Varying an antibody Fv against ZapA

Let's begin with a leucine that sits in a short loop between two strands of our target, the cell division protein ZapA. Those strands, a neighboring helical face and a second loop make up the site for our antibody Fv.

Here is the target: MSTQAVEIQVLGRILKVNCPTGQEDALREAAKDFDQRLQDLSERTKINNAEQLLMFTGLNICNELHQQRHEQQGNDSNLSNRINALAESLDKALQNQPKR

And here is the starting design: VH: EVQLVQSGAEVKKPGSSVKVSCKASGYTFTDHFISWVRQAPGQGLEWMGVISASSGDTNYAQKFQGRVTITADESTSTAYMELSSLRSEDTAVYYCARASETNVLNLEYWGQGTLVTVSS VL: NFMLTQPHSVSESPGKTVTISCTRSSGSIGVVNVQWYQQRPGSAPTTVIYENDKRPSGVPDRFSGSIDSSSNSASLTISGLKTEDEADYYCQSGDARTKVAVFGGGTKLTVL

The predicted pose of the binder on its target:
Amino acid sequence: MSTQAVEIQVLGRILKVNCPTGQEDALREAAKDFDQRLQDLSERTKINNAEQLLMFTGLNICNELHQQRHEQQGNDSNLSNRINALAESLDKALQNQPKR
Amino acid sequence: EVQLVQSGAEVKKPGSSVKVSCKASGYTFTDHFISWVRQAPGQGLEWMGVISASSGDTNYAQKFQGRVTITADESTSTAYMELSSLRSEDTAVYYCARASETNVLNLEYWGQGTLVTVSS
Amino acid sequence: NFMLTQPHSVSESPGKTVTISCTRSSGSIGVVNVQWYQQRPGSAPTTVIYENDKRPSGVPDRFSGSIDSSSNSASLTISGLKTEDEADYYCQSGDARTKVAVFGGGTKLTVL
């Protein structure tokens, strides 16, 4: 198992996390994004309890993930409908053309 | 016993640089961040910057960005703070302080302080 | 960035209770933990409160820390004041975005 301990901070708290080799920078960027989101929520609300702030920020991230999945599913359906419509139009055009 | 022993007092001329050392003992040097804090005569505490002894990563207060360099030497368990382009208002006692293992802001142990006097 | 504002001085009689305030200018107080340091003349600071309301080993329970979200301030409360409590007191917190620390301006406590 190839892992490294990576040092990150969240709200000034130091965490040492075992991380697969090669994923260290991704983990640091995720921690940075998380700290930014925590600070932003703290400024928009009067939440001063870190546990509540962590919980709400986590829920917001989960909701964003669900919204991305629903948008992707909707886009896939729309593309499928357009492909079907193009196929039907082409089929009609080929039926009406003299065959050579 | 955790100890942070700093280098001795220095007298410097304006425009020069000073490098203060902070030798740590009694704990695993790489397990903790080291902060530097100064205090001008009759004034309050002023945070200057911090270093991770394990990674060497630093963060500096905006006021000192460009003039301060904090380093750490794991082989000697020593942190250093160098302040350049000294002015008379840099006259202060300079402290190193060790953070807790889990919180970079909790400064648990302090060095004895190093007086740096900047005068012509 | 942000500032931490403390009264310049407070005074109170032995045996009484004093509260020293620390008001944060932006962002919610206490989310990034607040520390309180005591500094006696000629000495390095020592921690009397960390992580908003916790006491290090050896600090008497008459020292307590609290957070008030409505005023966006932290408080250090010292009950049963003793003459040895006469010192300068500094609050300290940080900015999670920039990873810097900030001290309050300090409060001189006089025990009369």

Every structure, and every judgment that a change helps, hurts or preserves binding, is computed rather than measured. Numbering runs sequentially along each chain. I label antibody residues heavy-chain or light-chain, and unlabeled residues are ZapA's.

At the start, heavy-chain Thr102 and Val104 in CDR-H3 pair backbone to backbone with Ile14 and Gly12, while heavy-chain Phe33, Ser52 and Ser54 gather around Glu7. Light-chain Val31, Val32 and Ala96 surround our leucine, Leu11, and light-chain Arg97 and Lys99 reach acidic residues on the helix.

Round one combines heavy-chain D31Y with light-chain I29V, and predicted affinity is diminished versus the starting design. Heavy-chain Asp31 in CDR-H1 forms a salt bridge with Lys16, while light-chain Ile29 only grazes Asn48. Tyrosine gives up that charge, which may matter, but the variant cannot be placed reliably, so its contacts are unknown.

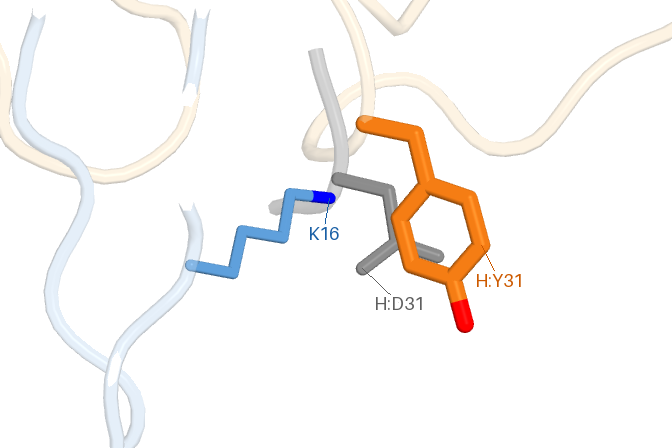
Heavy-chain D31Y beside Lys16, with the old side chain gray, the new one orange and the target's residues blue. Dashes in these pictures mark polar contacts in a single prediction; the text goes by what most predictions agree on, which may be fewer bonds.

In round two, the variant with heavy-chain L105F and light-chain A96S is predicted to perform better against ZapA than the running best. Heavy-chain Leu105 has no lasting contact, whereas the phenylalanine rests on Gly12, whose lack of a side chain can let a ring approach the backbone. In CDR-L3, the serine keeps alanine's contact with Leu11 and hydrogen-bonds to Asp35. Either could account for the gain, which comes although light-chain Arg97 loses its salt bridge to Asp40. Both substitutions are carried forward.

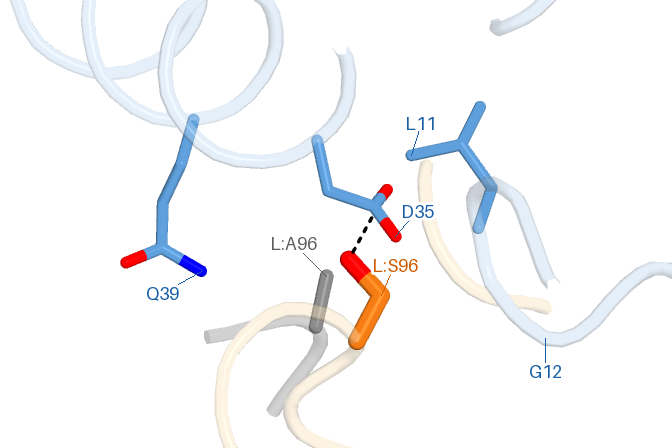
Light-chain A96S with Leu11, Gly12, Asp35 and Gln39.

Round three puts heavy-chain D31Q and V104N into the Fv, likely making a poorer binder than the running best. Heavy-chain Asp31 has no steady partner by now, and glutamine only brushes Lys16. The asparagine keeps valine's backbone bond to Gly12 and hydrogen-bonds to Gln9, but stops packing against Gly12. Perhaps a polar bond is poor compensation for nonpolar cover on these strands.

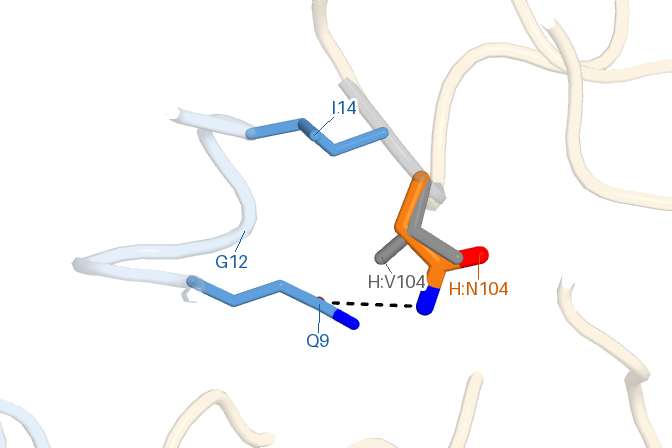
Heavy-chain V104N with Gln9, Gly12 and Ile14, the old binder laid onto the new pose.

For round four, heavy-chain S100V with light-chain G30Q, the computed effect on binding is strongly unfavorable. The original serine lightly touches Ile14, and the glycine lightly touches Asn48. Both replacements are bulkier and might disturb the shapes of CDR-H3 and CDR-L1, but there is no dependable pose in which to check.

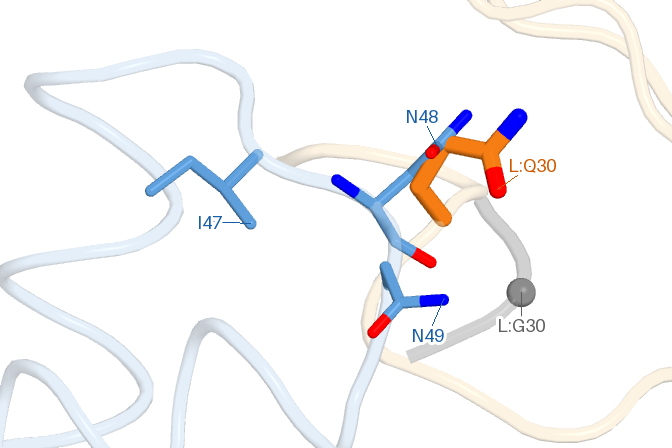
Light-chain G30Q laid onto the earlier pose, near Ile47, Asn48 and Asn49.

What round five's light-chain V31Y and S96Y do to predicted binding is weaken it greatly. The valine nestles among Leu11, Asn48 and Leu53, and the serine spans Leu11 and Asp35. Two large rings may simply not fit around the leucine, though the modelled complex is too uncertain to show that.

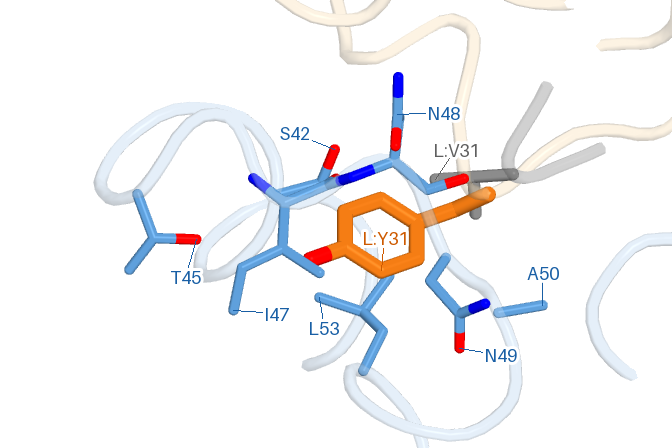
Light-chain V31Y laid onto the earlier pose, near Ile47, Asn48 and Leu53.

Round six brings heavy-chain S54L and N103D, and by the model's reckoning this is a stronger binder than the running best. In CDR-H2, leucine trades serine's hydrogen bond to Glu7 for packing against that residue. The aspartate, like the asparagine before it, only skims Gly12, Arg13 and Ile14, though its negative charge may suit the arginine. Light-chain Val31 also gains a backbone hydrogen bond to Arg13. We cannot divide the credit, and both substitutions stay.

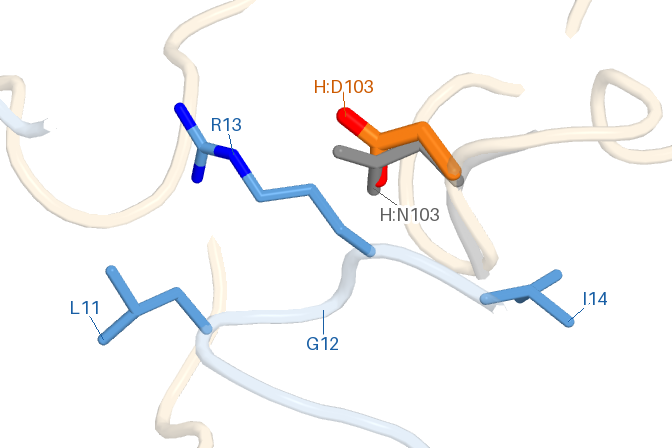
Heavy-chain N103D with Leu11, Gly12, Arg13 and Ile14.

With heavy-chain D103W and V104M in round seven, computed affinity falls below the running best. Tryptophan lies against Gly12 and Arg13, and methionine reproduces valine's contacts. Elsewhere, heavy-chain Leu54 shifts from Glu7 to Lys16, and light-chain Val31 loses its bond to Arg13. The added packing may not repay those changes or the missing charge.

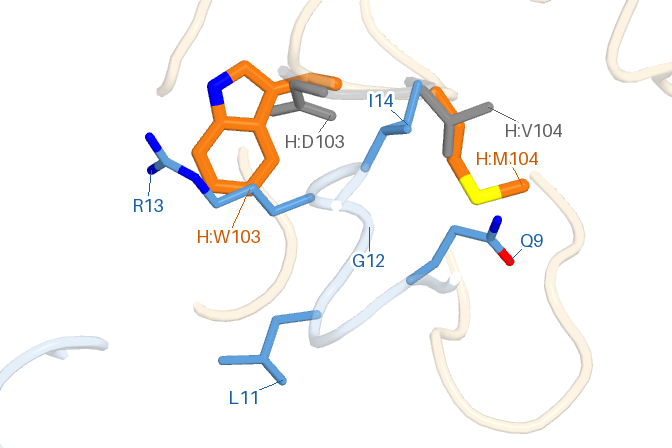
Heavy-chain D103W and V104M with Gln9, Gly12, Arg13 and Ile14.

Round eight's variant, heavy-chain D103E with light-chain S28F, is expected to perform worse against the target than the running best. Glutamate makes the same faint contacts as aspartate. Phenylalanine exchanges serine's hydrogen bond to Ser42 for packing along Lys46, Ile47 and Asn48, and light-chain Arg97 loses its salt bridge to Glu43. Those lost links to the helix are a plausible cause.

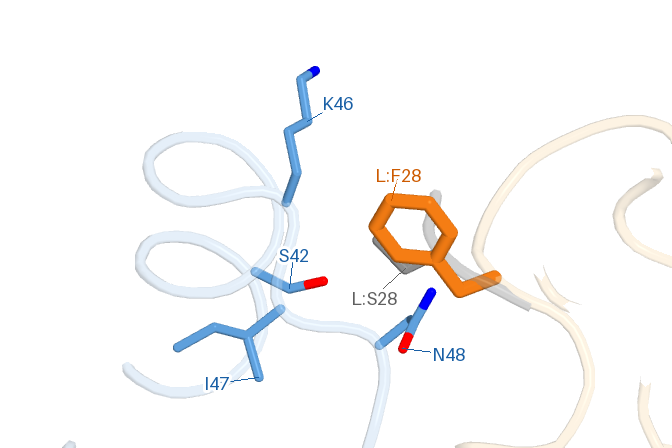
Light-chain S28F with Ser42, Lys46, Ile47 and Asn48.

Heavy-chain S100W and light-chain G30M, in round nine, likely make a far poorer binder than the running best. The small originals hardly reach Ile14 and Asn48, and the variant has no trustworthy placement. Together with round four, this suggests that at least one of these positions needs to stay small.

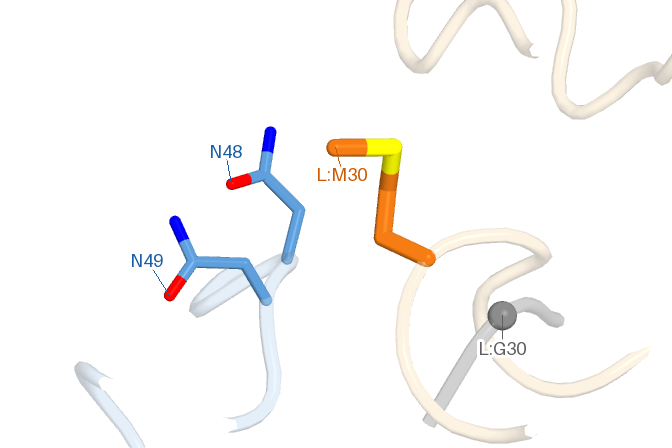
Light-chain G30M with Asn48 and Asn49.

Round ten tries heavy-chain S52E and S100K, and the predicted effect on binding is very unfavorable. Heavy-chain Ser52 hydrogen-bonds to Glu7, whereas glutamate sets one negative charge beside another, and heavy-chain Phe33 and Leu54 both lose their hold on Glu7. The lysine, like the serine it replaces, scarcely meets Ile14. Repulsion is a reasonable explanation, though the lysine may contribute, and a new salt bridge from heavy-chain Glu101 to Lys16 does not rescue the pair.

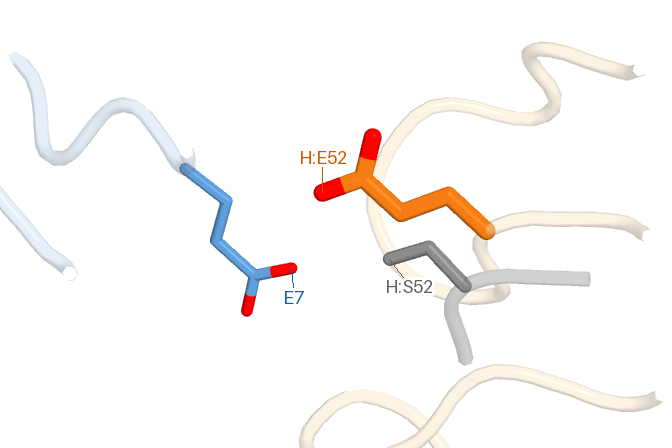
Heavy-chain S52E beside Glu7.

What heavy-chain E101S and light-chain V32L do in round eleven is weaken modelled binding. The serine remains at the fringe of Ile14, as glutamate is, and the leucine packs against Leu11, as valine does. Light-chain Ser28 even gains a hydrogen bond to the Ile47 backbone. The contacts don't explain this result.

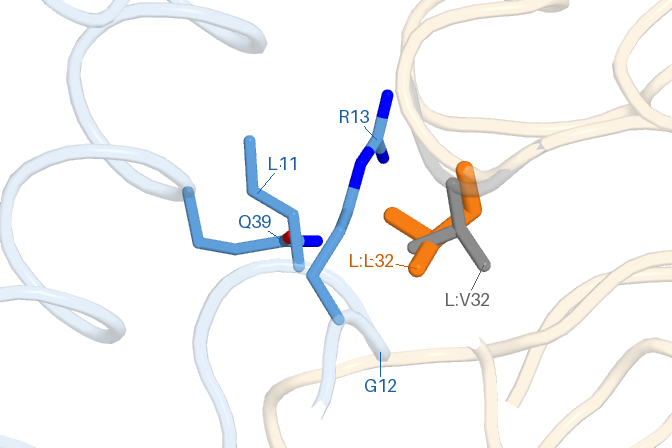
Light-chain V32L with Leu11, Gly12, Arg13 and Gln39.

Round twelve combines heavy-chain F33Y and L54S with light-chain S28N and V32N, and the model reckons it a much weaker binder than the running best. The tyrosine keeps phenylalanine's packing and adds hydrogen bonds to Glu7 and Gln9. Light-chain Asn28 bonds to the backbones of Ser42, Thr45 and Ile47, and light-chain Asn32 to that of Leu11. But the valine's packing on Leu11 and the leucine's on Glu7 are gone, as are the bonds from heavy-chain Ser52 to Glu7 and light-chain Ser96 to Asp35. Polar groups must shed water to pair up, so the new bonds may be worth less than what they displace.

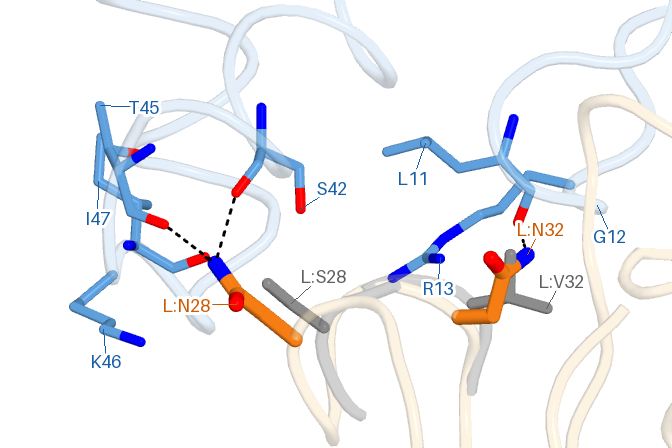
Light-chain S28N and V32N with Leu11, Ser42, Thr45 and Ile47.

In round thirteen, heavy-chain V104T and light-chain S96E leave predicted affinity sharply diminished versus the running best. Threonine is shaped like valine and preserves its contacts. Light-chain Ser96, which at this stage hydrogen-bonds to Asp35 and Gln39, gives way to a glutamate that lies against Leu11 and Gln39 with neither bond. I suspect an acid is unwelcome near Asp35, even though light-chain Lys99 gains a salt bridge there, but the threonine's polarity could also cost something.

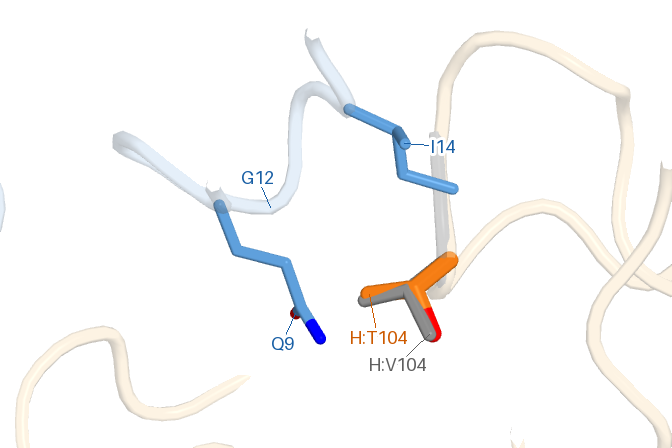
Heavy-chain V104T with Gln9, Gly12 and Ile14, the old binder laid onto the new pose.

Round fourteen's heavy-chain S52L and D103E variant performs worse than the running best in the prediction. Leucine cannot make serine's hydrogen bond to Glu7, and heavy-chain Phe33 and Leu54 again lose their packing there, while the glutamate's contacts stay marginal. Both replacements of heavy-chain Ser52 thus accompany the same disruption, suggesting that its small hydroxyl helps organize this corner.

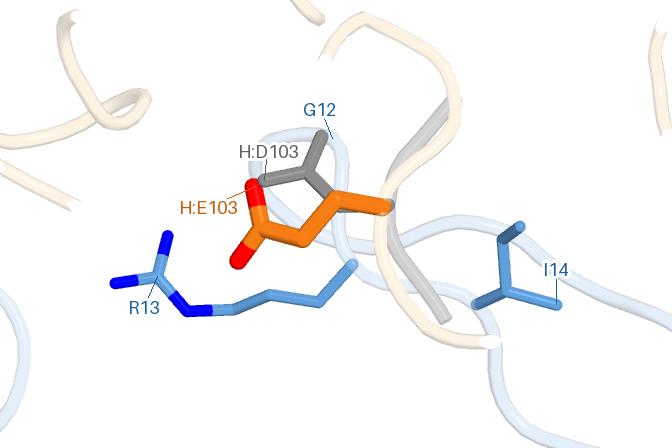
Heavy-chain D103E with Gly12, Arg13 and Ile14, the old binder laid onto the new pose.

Round fifteen introduces heavy-chain E101Y and V104Y with light-chain S28N and R97Q, likely giving a better binder than the running best. Heavy-chain Tyr101 leans on Lys16, where the glutamate merely grazes Ile14. Heavy-chain Tyr104 retains valine's packing on Gln9, Gly12 and Ile14, along with its backbone bond. The asparagine holds Ser42 by both side chain and backbone. The glutamine gives up arginine's contact with Gln39 and salt bridge to Glu43, but bonds to Asp35 and the Lys32 backbone and rests against Gln36. All four are carried forward, and none can be credited alone. Notice that light-chain S28N also appears in round twelve, with different partners and the opposite outcome.

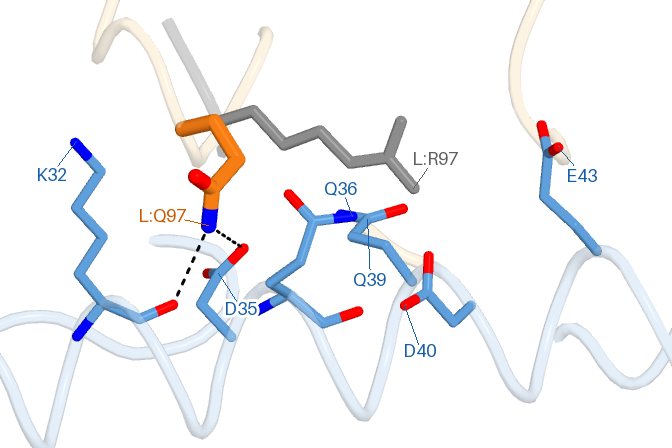
Light-chain R97Q with Lys32, Asp35, Gln36, Gln39 and Glu43.

For heavy-chain F105N with light-chain V32W, round sixteen, the computed effect on binding is heavily unfavorable. Asparagine abandons the ring's contact with Gly12. Tryptophan still meets Leu11, but light-chain Ser96 loses both Leu11 and its bond to Gln39, and light-chain Ile29 loses a backbone bond to Asn48. Uncovering the glycine and crowding the leucine may outweigh the contacts that light-chain Asn28 and Gln97 pick up.

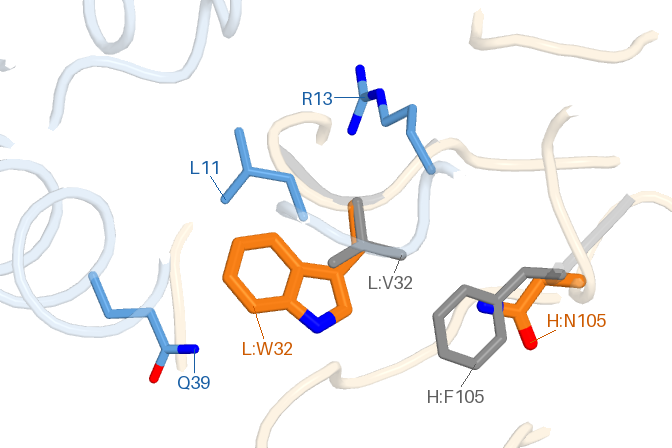
Light-chain V32W and heavy-chain F105N with Leu11, Arg13 and Gln39, the old binder laid onto the new pose.

What light-chain I29E and V32T do in round seventeen is greatly weaken predicted binding. The isoleucine bonds to Asn48 through its backbone, so its side chain may serve to support CDR-L1, a job that suits a charged glutamate poorly. Threonine puts a hydroxyl where valine meets Leu11. With no reliable pose, both explanations remain conjecture.

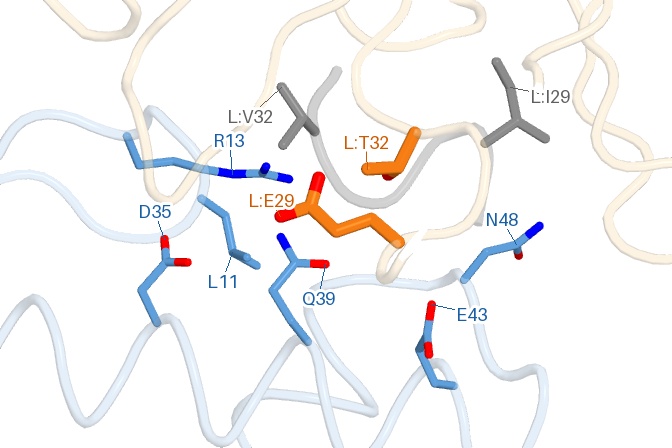
Light-chain I29E and V32T laid onto the earlier pose, near Leu11, Arg13, Gln39 and Asn48.

The overall best is therefore the design from round fifteen, predicted to bind far better than the start and modelled with a confident interface. It carries heavy-chain S54L, E101Y, N103D, V104Y and L105F, and light-chain S28N, A96S and R97Q.

Here is its sequence: VH: EVQLVQSGAEVKKPGSSVKVSCKASGYTFTDHFISWVRQAPGQGLEWMGVISALSGDTNYAQKFQGRVTITADESTSTAYMELSSLRSEDTAVYYCARASYTDYFNLEYWGQGTLVTVSS VL: NFMLTQPHSVSESPGKTVTISCTRSSGNIGVVNVQWYQQRPGSAPTTVIYENDKRPSGVPDRFSGSIDSSSNSASLTISGLKTEDEADYYCQSGDSQTKVAVFGGGTKLTVL

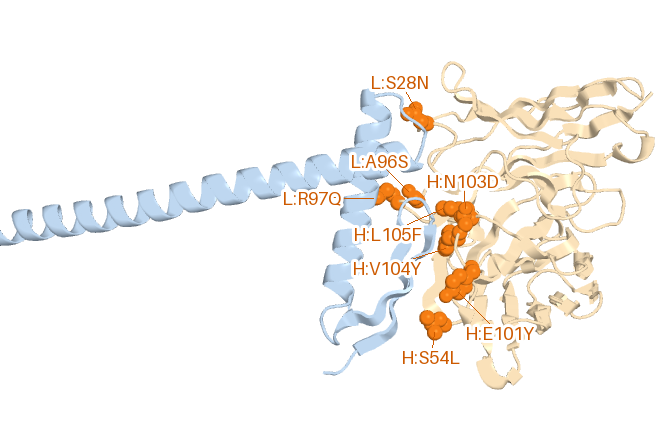
The whole final complex, with ZapA pale blue, the binder pale orange and the side chains that differ from the start as orange spheres.

So what does ZapA want, bearing in mind that every substitution comes with at least one other? Along the strands, the predictions favor backbone pairing through heavy-chain Thr102 and Tyr104, with aromatic rings at heavy-chain positions 101, 104 and 105 covering Lys16, Gln9, Ile14 and Gly12, and an aspartate at heavy-chain 103 near Arg13. At Glu7 they favor a small hydrogen-bond donor, heavy-chain Ser52, flanked by nonpolar heavy-chain Phe33 and Leu54. On the helix they favor neutral hydrogen bonders, with light-chain Asn28 at Ser42 and light-chain Ser96 and Gln97 at Asp35.

They lean against acids facing Glu7 or Asp35, and against enlarging heavy-chain Ser100 and light-chain Gly30 together. And around Leu11, where we began, they favor compact valines at light-chain positions 31 and 32, since every variant with something larger or more polar there is predicted to fare worse.